# A nanobody against a Transposase IS200-like domain-containing protein

## The helical site

Our starting design is a 117-residue nanobody that sits against a helical surface of its target, a Transposase IS200-like domain-containing protein. Every structure and every effect on binding here is computed, not measured.

The target: MPDKFRNKYRVESARLQNWDYGSNAKYFVTICTKNRECFYGYVRNGEMILNDLGKIVETEWEKTFELRPDMNLYMGEYIVMPNHFHGIIGIGENEYNTLGTDRGTIRGRDAMNCVSTVTTTTDNNPRTNPPKNQFGPQSKNLGSIIRGFKSAVTVNAKLINPDFGWQGRFHDHIIRDKKSFHRISEYIKNNPRNWRDDTFNDW

The starting nanobody: EVQLVESGGGLVQPGGSLTLSCAASGFTFRLSAMAWYRQAPGKKRELVAFITDFLNTFYMDSVKGRFTISRDNAKNSVYLQMNSLRAEDTAVYYCAAAAADLPGVSWGQGTLVTVSS

Predicted structure:
Amino acid sequence: MPDKFRNKYRVESARLQNWDYGSNAKYFVTICTKNRECFYGYVRNGEMILNDLGKIVETEWEKTFELRPDMNLYMGEYIVMPNHFHGIIGIGENEYNTLGTDRGTIRGRDAMNCVSTVTTTTDNNPRTNPPKNQFGPQSKNLGSIIRGFKSAVTVNAKLINPDFGWQGRFHDHIIRDKKSFHRISEYIKNNPRNWRDDTFNDW
Amino acid sequence: EVQLVESGGGLVQPGGSLTLSCAASGFTFRLSAMAWYRQAPGKKRELVAFITDFLNTFYMDSVKGRFTISRDNAKNSVYLQMNSLRAEDTAVYYCAAAAADLPGVSWGQGTLVTVSS
Repeated sequence: MPDKFRNKYRVESARLQNWDYGSNAKYFVTICTKNRECFYGYVRNGEMILNDLGKIVETEWEKTFELRPDMNLYMGEYIVMPNHFHGIIGIGENEYNTLGTDRGTIRGRDAMNCVSTVTTTTDNNPRTNPPKNQFGPQSKNLGSIIRGFKSAVTVNAKLINPDFGWQGRFHDHIIRDKKSFHRISEYIKNNPRNWRDDTFNDW
Repeated sequence: EVQLVESGGGLVQPGGSLTLSCAASGFTFRLSAMAWYRQAPGKKRELVAFITDFLNTFYMDSVKGRFTISRDNAKNSVYLQMNSLRAEDTAVYYCAAAAADLPGVSWGQGTLVTVSS
């Protein structure tokens, strides 16, 4: 059962090449350590016991939401596990994903014209423009948020464990409805209790 | 050029106190992690204390409650307040830095602390 849940979310994320990851949405992210090594501590009696580096991961995640007030971020459930991190991060409505509002203002203050969801595509370009895999500013999307978080942890880890590393990529899943949000939130909360059978647990 | 300059080492009696300072330059100090290491004769260098850019602090067990690490971003400096010193605290103390604009850990030259009657 954990494998099916985990496989489903990995596959779905890999298929969304045209999604604007600066969009107003909630994202389930999973970030693994290099070689799945247990850098962050251990699980005992169904509880995660964080070491110093694990506590830094916690702090750096929470700091991420303070560092980017212009992106209207939402912190959902998260957990630091011995060799990976799970978290829910929401990107709310902000100036970088509501650019249609700025254009509406130019044309007479259609600022509350929430066509931003409709304008996530190429609607403001000539009709023959090529497909856009480009998103808004490089620093105002999910990828840049996660990259900054990973970098901050790595900086601190150099002083504690020189062997530390993340895997080069992360897994994400766009949370599309309330039922999935609650299910993923519960998965995260129960992660320590399910560590023995977790597919990230050493094979 | 990266520089870490330690000062404040010296000879002190058991139970005494000493404050080490490290002045830093050549990298973005306010976004750095800073640490104090020590190396006693015949032993490996060991982490004593470190402080994140967000002011979270961590200590090795043998110094908890006796040592306090702090930083002053306006002066680009990190400090180690050492109280209730013991003979086993005798070592060369090194300032160390890690930052995104550094390729690896940068080290100072060290300052000697001797705790002796």

Let's walk around the interface. In the binder's CDR2, Phe50 rests on target Ile56 and Ile160, Phe54 on target Lys63, and Phe58 on target Asp52, Lys55 and Ile56. Binder Asp53 forms a salt bridge with target Lys63, near the like charge of target Glu60.

In CDR1, Ala33 meets target Asn156 and Ala35 meets target Leu159, whose backbone takes a hydrogen bond from framework Tyr37. In CDR3, Ala98 and Val105 lie against target Lys158 and Leu159, and Leu102 makes a backbone hydrogen bond to that lysine.

Every swap is in the binder, and each variant is built on the current lead, meaning the best design so far.

## CDR3 and CDR2 against the helices

We begin with leucine in place of Ala98, which touches target Val155, Lys158 and Leu159. Here is the call: predicted binding is sharply down. No reliable pose emerges, possibly because a space that fits a methyl group cannot take leucine. We keep the starting design.

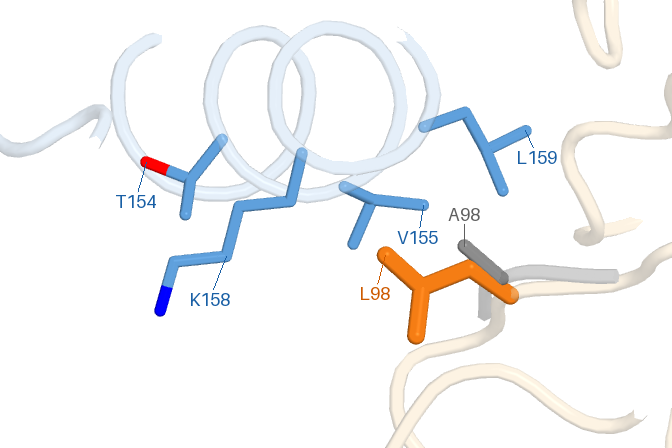
Leucine in place of Ala98 near target Val155, Lys158 and Leu159, with the old side chain gray, the new one orange and target residues blue. These views use one predicted model apiece and draw its polar contacts as dashes; a bond that most other predictions lack is treated as absent in the text.

Next come tyrosine in place of Asn56 and leucine in place of Ala100. The old residues only graze target Thr59 and Val155, respectively. Summary for the pair: a predicted improvement, and this becomes the current lead.

Tyr56 hydrogen-bonds to target Asp52 and lies against target Lys55 and Ile56, while Leu100 covers target Ser151 and Val155. Binder Phe58 gives up target Lys55 and Ile56, and Ala98 loses target Lys158. The larger side chains probably fill underused surface, though we cannot divide the credit.

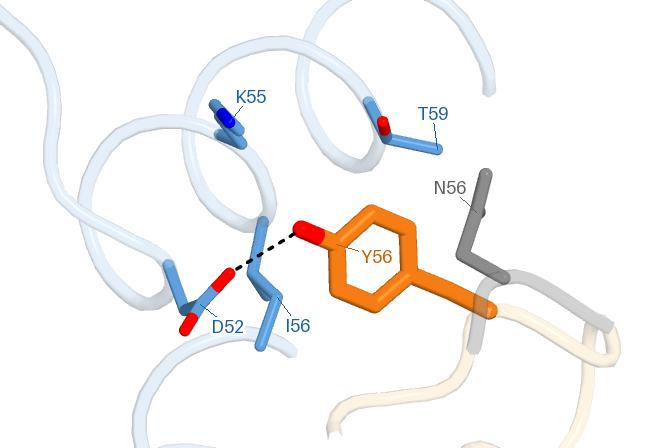
Tyrosine in place of Asn56, with target Asp52, Lys55, Ile56 and Thr59.

Now take threonine in place of Phe54 with tryptophan in place of Tyr56. Phe54 spans target Thr59, Glu60 and Lys63, and Tyr56 has the contacts we just met. These swaps are expected to weaken binding, so we keep neither. Thr54 reaches only target Lys63. Trp56 touches target Lys55 and Thr59, without the bond to Asp52 or the contact with Ile56. Either position could account for the loss.

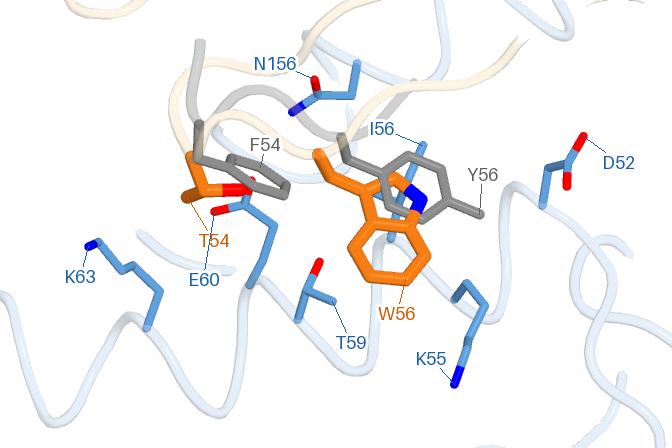
Threonine in place of Phe54 and tryptophan in place of Tyr56, with target Asp52, Lys55, Ile56, Thr59 and Lys63.

What about arginine in place of Phe54, the ring lying across target Thr59, Glu60 and Lys63? The call: modelled binding is about flat. Arg54 still touches target Lys63 and adds a salt bridge to target Glu66, which may offset the lost packing. Phenylalanine stays.

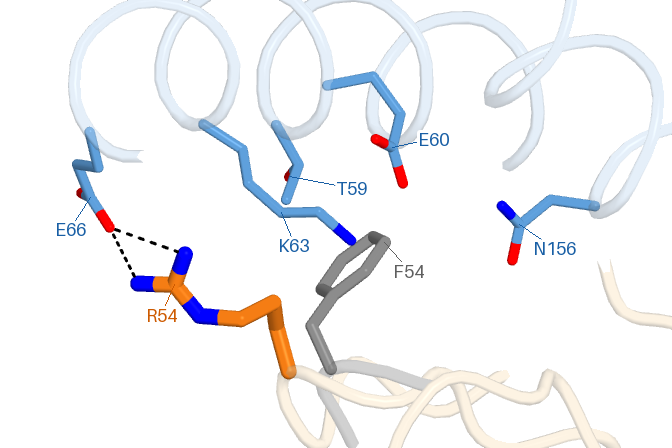
Arginine in place of Phe54, with target Thr59, Glu60, Lys63 and Glu66.

## Around target Leu159 and Asp52

This variant puts isoleucine in place of both Met34 and Ala98. Met34 just brushes target Leu159, while Ala98 sits on target Val155 and Leu159. In summary: a large predicted setback, and the current lead stands. The binder cannot be placed with confidence. Crowding at position 98 would fit the leucine result, although the other swap may contribute.

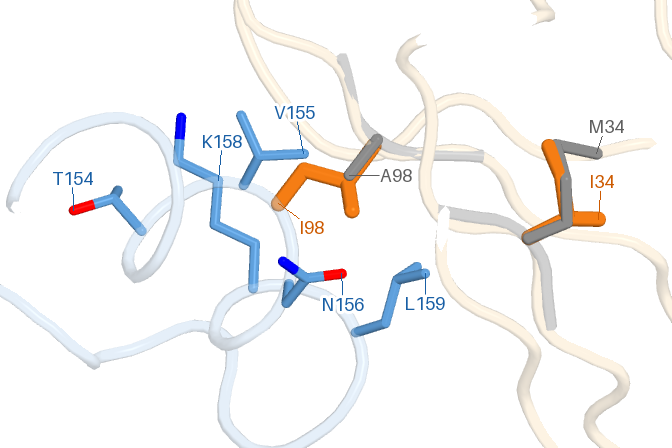
Isoleucine in place of Ala98 and Met34, laid onto the earlier design's pose, near target Val155, Lys158 and Leu159.

Consider valine in place of Phe58, which touches target Asp52, with aspartate in place of Ala98, against target Val155 and Leu159. The combination is expected to weaken binding greatly, and we leave it behind. There is no trustworthy pose to inspect, but burying a carboxylate against hydrophobic side chains is a plausible cost.

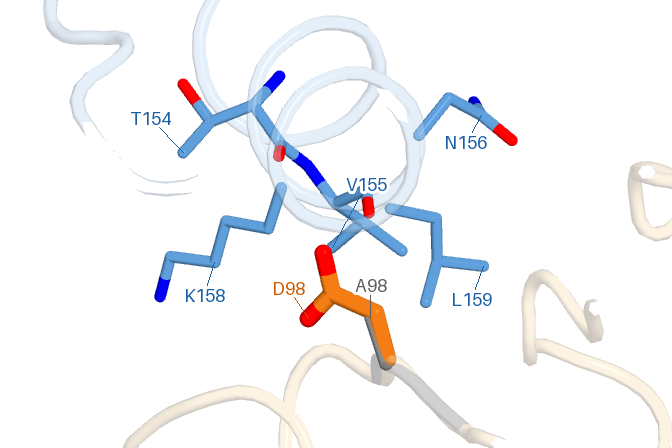
Aspartate in place of Ala98, laid onto the earlier design's pose, near target Val155, Lys158 and Leu159.

Now we have leucine in place of Met34 and lysine in place of Phe58. The methionine skims target Leu159, and the ring leans on target Asp52. Here is the call: predicted binding is up substantially. Both swaps enter the current lead.

Lys58 stays against target Asp52 and forms a salt bridge with it, while binder Thr52 and Phe54 gain contact with target Ile56. Leu34 remains as marginal a contact as methionine was. Pairing an amine with that carboxylate is the likeliest explanation, but neither swap is tested alone.

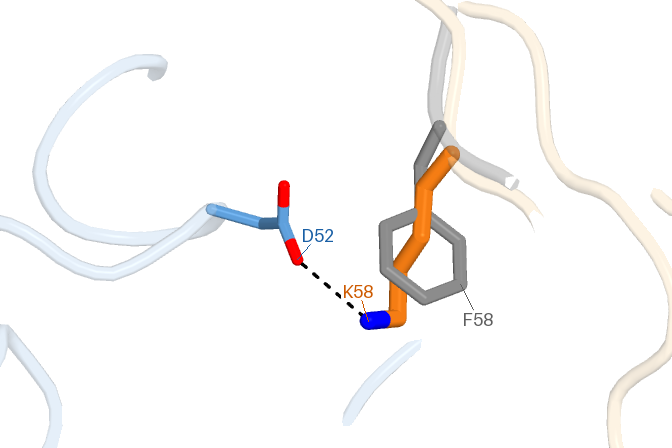
Lysine in place of Phe58, with target Asp52.

## CDR1 and the surface near target Asn156

In CDR1, we put aspartate in place of Leu31, which has no consistent contact with the target. Summary for this swap: a large computed setback, so leucine stays. Asp31 finds no lasting partner either. Elsewhere, binder Phe50 loses target Leu159 and Phe54 loses target Glu60. Direct contacts at position 31 don't explain the result; a change in loop shape or charge might.

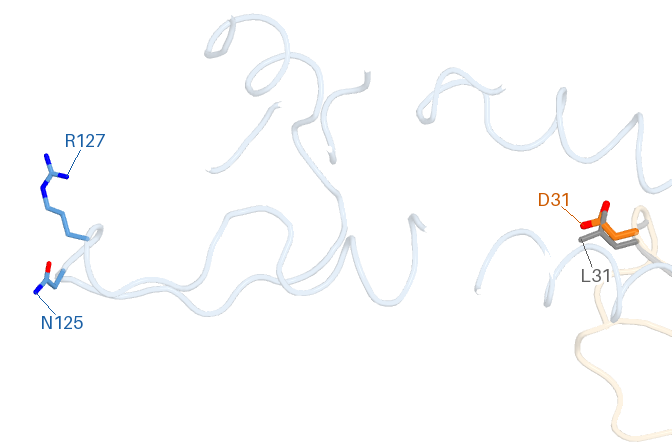
Aspartate in place of Leu31, with target Asn125 and Arg127.

Next is asparagine in place of Thr52, which rests on target Ile56. This swap is expected to improve binding, and we carry it forward. Asn52 hydrogen-bonds to target Asn156. Binder Lys58 also picks up target Ile160, while Ala33 loses target Asn156. An amide can both donate and accept hydrogen bonds, so it probably suits this polar spot among hydrophobic neighbours.

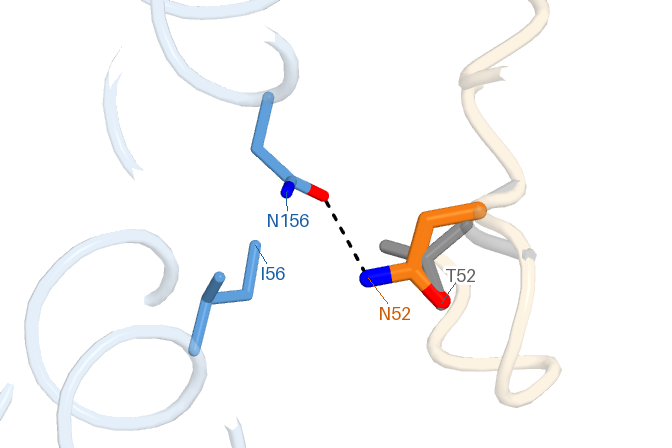
Asparagine in place of Thr52, with target Ile56 and Asn156.

## Target Lys55, Ile56 and Val155

Take lysine in place of Tyr56 and arginine in place of Ala99. The tyrosine hydrogen-bonds to target Asp52 and lies across that residue, Lys55 and Ile56; the alanine hardly reaches target Val155. The call: computed binding is far down, and neither swap is kept. Without a dependable pose, we can only suspect the missing ring, or added positive charge near the target's lysines.

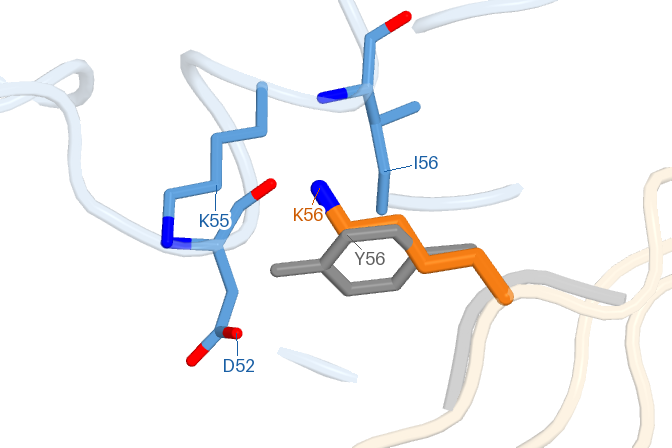
Lysine in place of Tyr56, laid onto the earlier design's pose, with target Asp52, Lys55 and Ile56.

Another variant has glutamate in place of Asp53 and arginine in place of Tyr56. Asp53 pairs with target Lys63, and Tyr56 covers target Asp52, Lys55 and Ile56. The summary: a major predicted setback, leaving the current lead unchanged.

Glu53 loses the salt bridge yet stays near target Glu60. Arg56 touches target Lys55 and Ile56 but hydrogen-bonds to Thr59 instead of Asp52, and binder Phe54 slips off target Ile56. Keeping a repulsion while losing an attraction could be part of the cost.

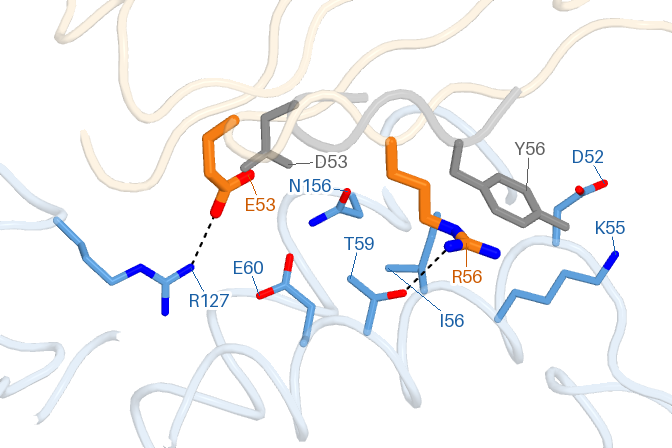
Arginine in place of Tyr56 and glutamate in place of Asp53, with target Asp52, Lys55, Ile56, Thr59 and Glu60.

Now isoleucine goes in place of Ala98 on its own, where the methyl group meets target Val155, Lys158 and Leu159. It is expected to weaken binding severely, so alanine stays. Again no convincing pose appears, this time without an accompanying swap. Every replacement we have seen here is larger than alanine, which suggests a lack of room.

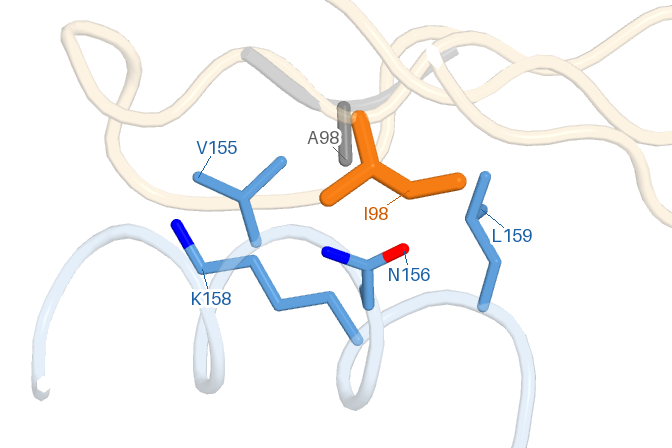
Isoleucine in place of Ala98, laid onto the earlier design's pose, with target Val155, Asn156, Lys158 and Leu159.

## The CDR2 face

Here we have glutamate in place of Asn52 and alanine in place of Tyr56. The old side chains hydrogen-bond to target Asn156 and Asp52, respectively. The call for this pair: predicted binding is steeply down, and we keep neither. The binder's placement is uncertain. Removing the ring's packing or turning a neutral amide into a charge could be responsible.

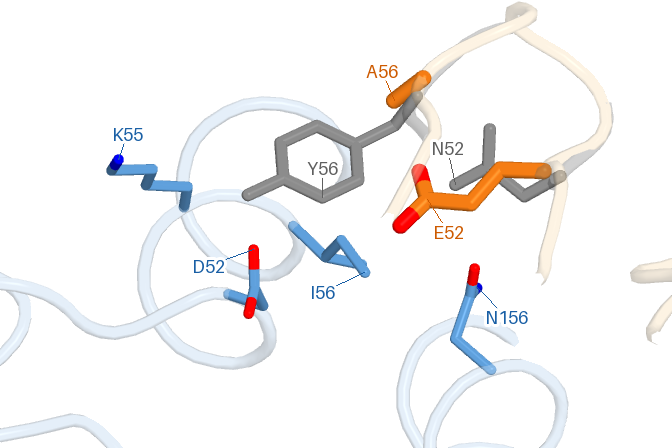
Glutamate in place of Asn52 and alanine in place of Tyr56, laid onto the earlier design's pose, with target Asp52, Lys55, Ile56 and Asn156.

What about asparagine in place of Phe50, which contacts target Ile56, Asn156, Leu159 and Ile160? Summary: a large modelled setback, so Phe50 remains. The variant has no well-defined pose. A small polar amide probably cannot replace a ring that spans hydrophobic residues from both helical stretches.

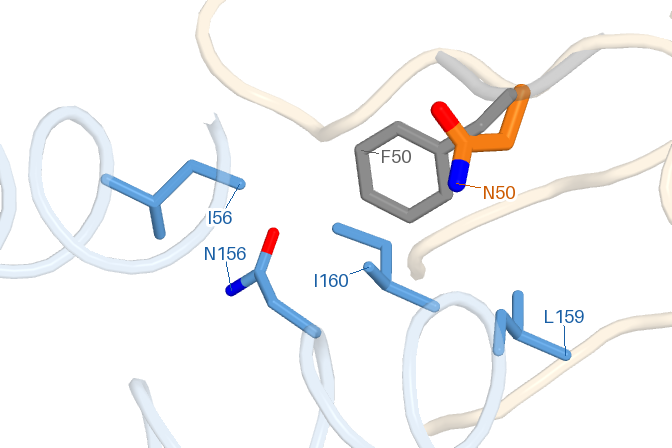
Asparagine in place of Phe50, laid onto the earlier design's pose, with target Ile56, Asn156, Leu159 and Ile160.

Next, asparagine in place of Tyr56 comes with aspartate in place of Gly104. Tyr56 sits on target Asp52, Lys55 and Ile56, and Gly104 lightly touches target Lys158. Together they are expected to weaken binding markedly, and both are set aside.

Asn56 touches target Ile56 and Thr59 with no bond to Asp52, and Asp104 holds no stable contact. Binder Phe54 also loses target Ile56 and Glu60. Thinner CDR2 packing is a likely cause, though replacing a flexible glycine may also disturb CDR3.

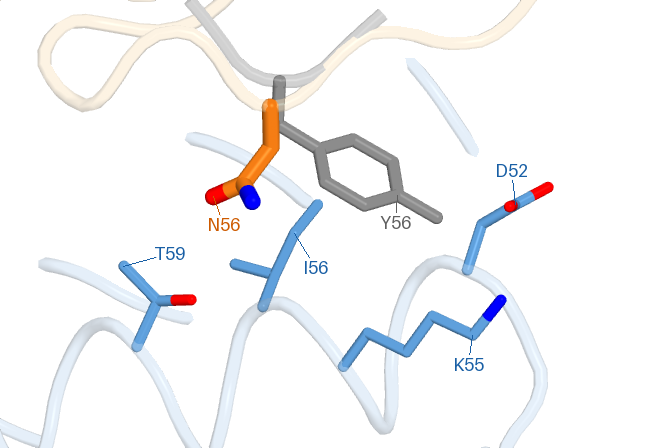
Asparagine in place of Tyr56, with target Asp52, Lys55, Ile56 and Thr59.

## Near target Ser151 and Asp52

In CDR3, we put phenylalanine in place of Leu100 and arginine in place of Asp101. Leu100 rests on target Ser151 and Val155, while Asp101 has no regular target partner. Here is the call: predicted binding is essentially flat, and the current lead holds.

Phe100 keeps target Ser151 and trades Val155 for Met112 and Asn113. Arg101 hydrogen-bonds to the backbone of target Met112, and binder Leu102 regains its backbone bond to target Lys158. The new contacts may simply balance what is given up.

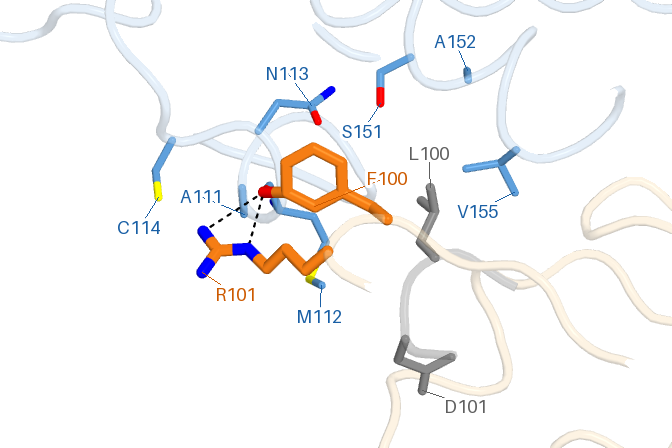
Phenylalanine in place of Leu100 and arginine in place of Asp101, with target Met112, Asn113, Ser151 and Val155.

Now consider phenylalanine in place of Tyr56, removing the hydroxyl that bonds to target Asp52. Summary for this swap: a roughly neutral change in the prediction, so tyrosine stays. Phe56 lacks the hydrogen bond but still covers target Asp52, Lys55 and Ile56. That suggests the ring matters more than the hydroxyl.

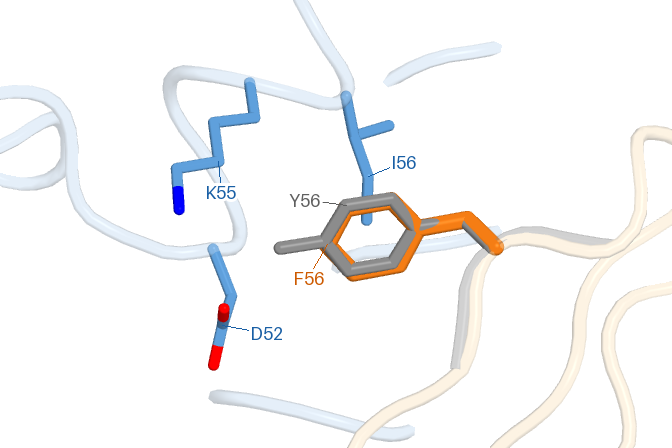
Phenylalanine in place of Tyr56, with target Asp52, Lys55 and Ile56.

## The whole interface

The best design overall carries leucine in place of Met34, asparagine in place of Thr52, tyrosine in place of Asn56, lysine in place of Phe58 and leucine in place of Ala100. Its predicted binding is far better than the start's, and its interface is modelled with confidence.

Its sequence: EVQLVESGGGLVQPGGSLTLSCAASGFTFRLSALAWYRQAPGKKRELVAFINDFLYTKYMDSVKGRFTISRDNAKNSVYLQMNSLRAEDTAVYYCAAAALDLPGVSWGQGTLVTVSS

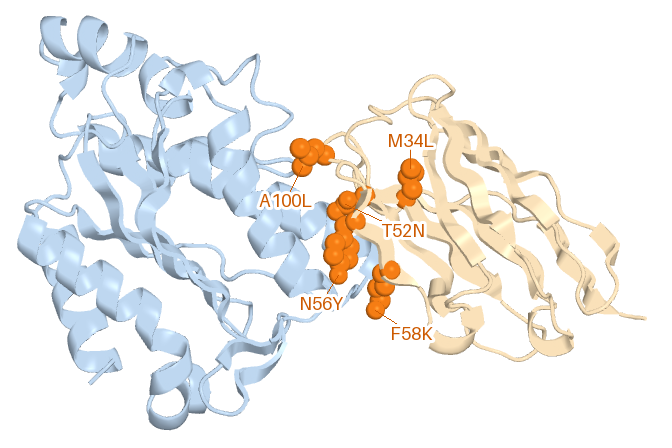
The whole final complex, with the target pale blue, the binder pale orange and side chains that differ from the start as orange spheres.

So what does this target want? The predictions favor an aromatic CDR2. Phe50 covers the hydrophobic patch of target Ile56, Leu159 and Ile160, and tyrosine or phenylalanine at binder position 56 lies over target Asp52, Lys55 and Ile56. Binder position 54 accepts phenylalanine or arginine, both large enough to reach beyond a lone contact with target Lys63.

Around those rings, they favor matched polar partners: Asn52 for target Asn156 and, on the evidence of paired swaps, Lys58 for target Asp52 and Asp53 for target Lys63. In CDR3, they favor alanine at 98, against target Val155 and Leu159, with room for a larger hydrophobic residue at 100.

They disfavor larger side chains at binder position 98, asparagine at 50 and aspartate at 31, even though that position makes no consistent contact. Every variant that drops the ring at binder position 56 is also predicted to bind far worse, always alongside another swap, so the cautious choice is to keep it.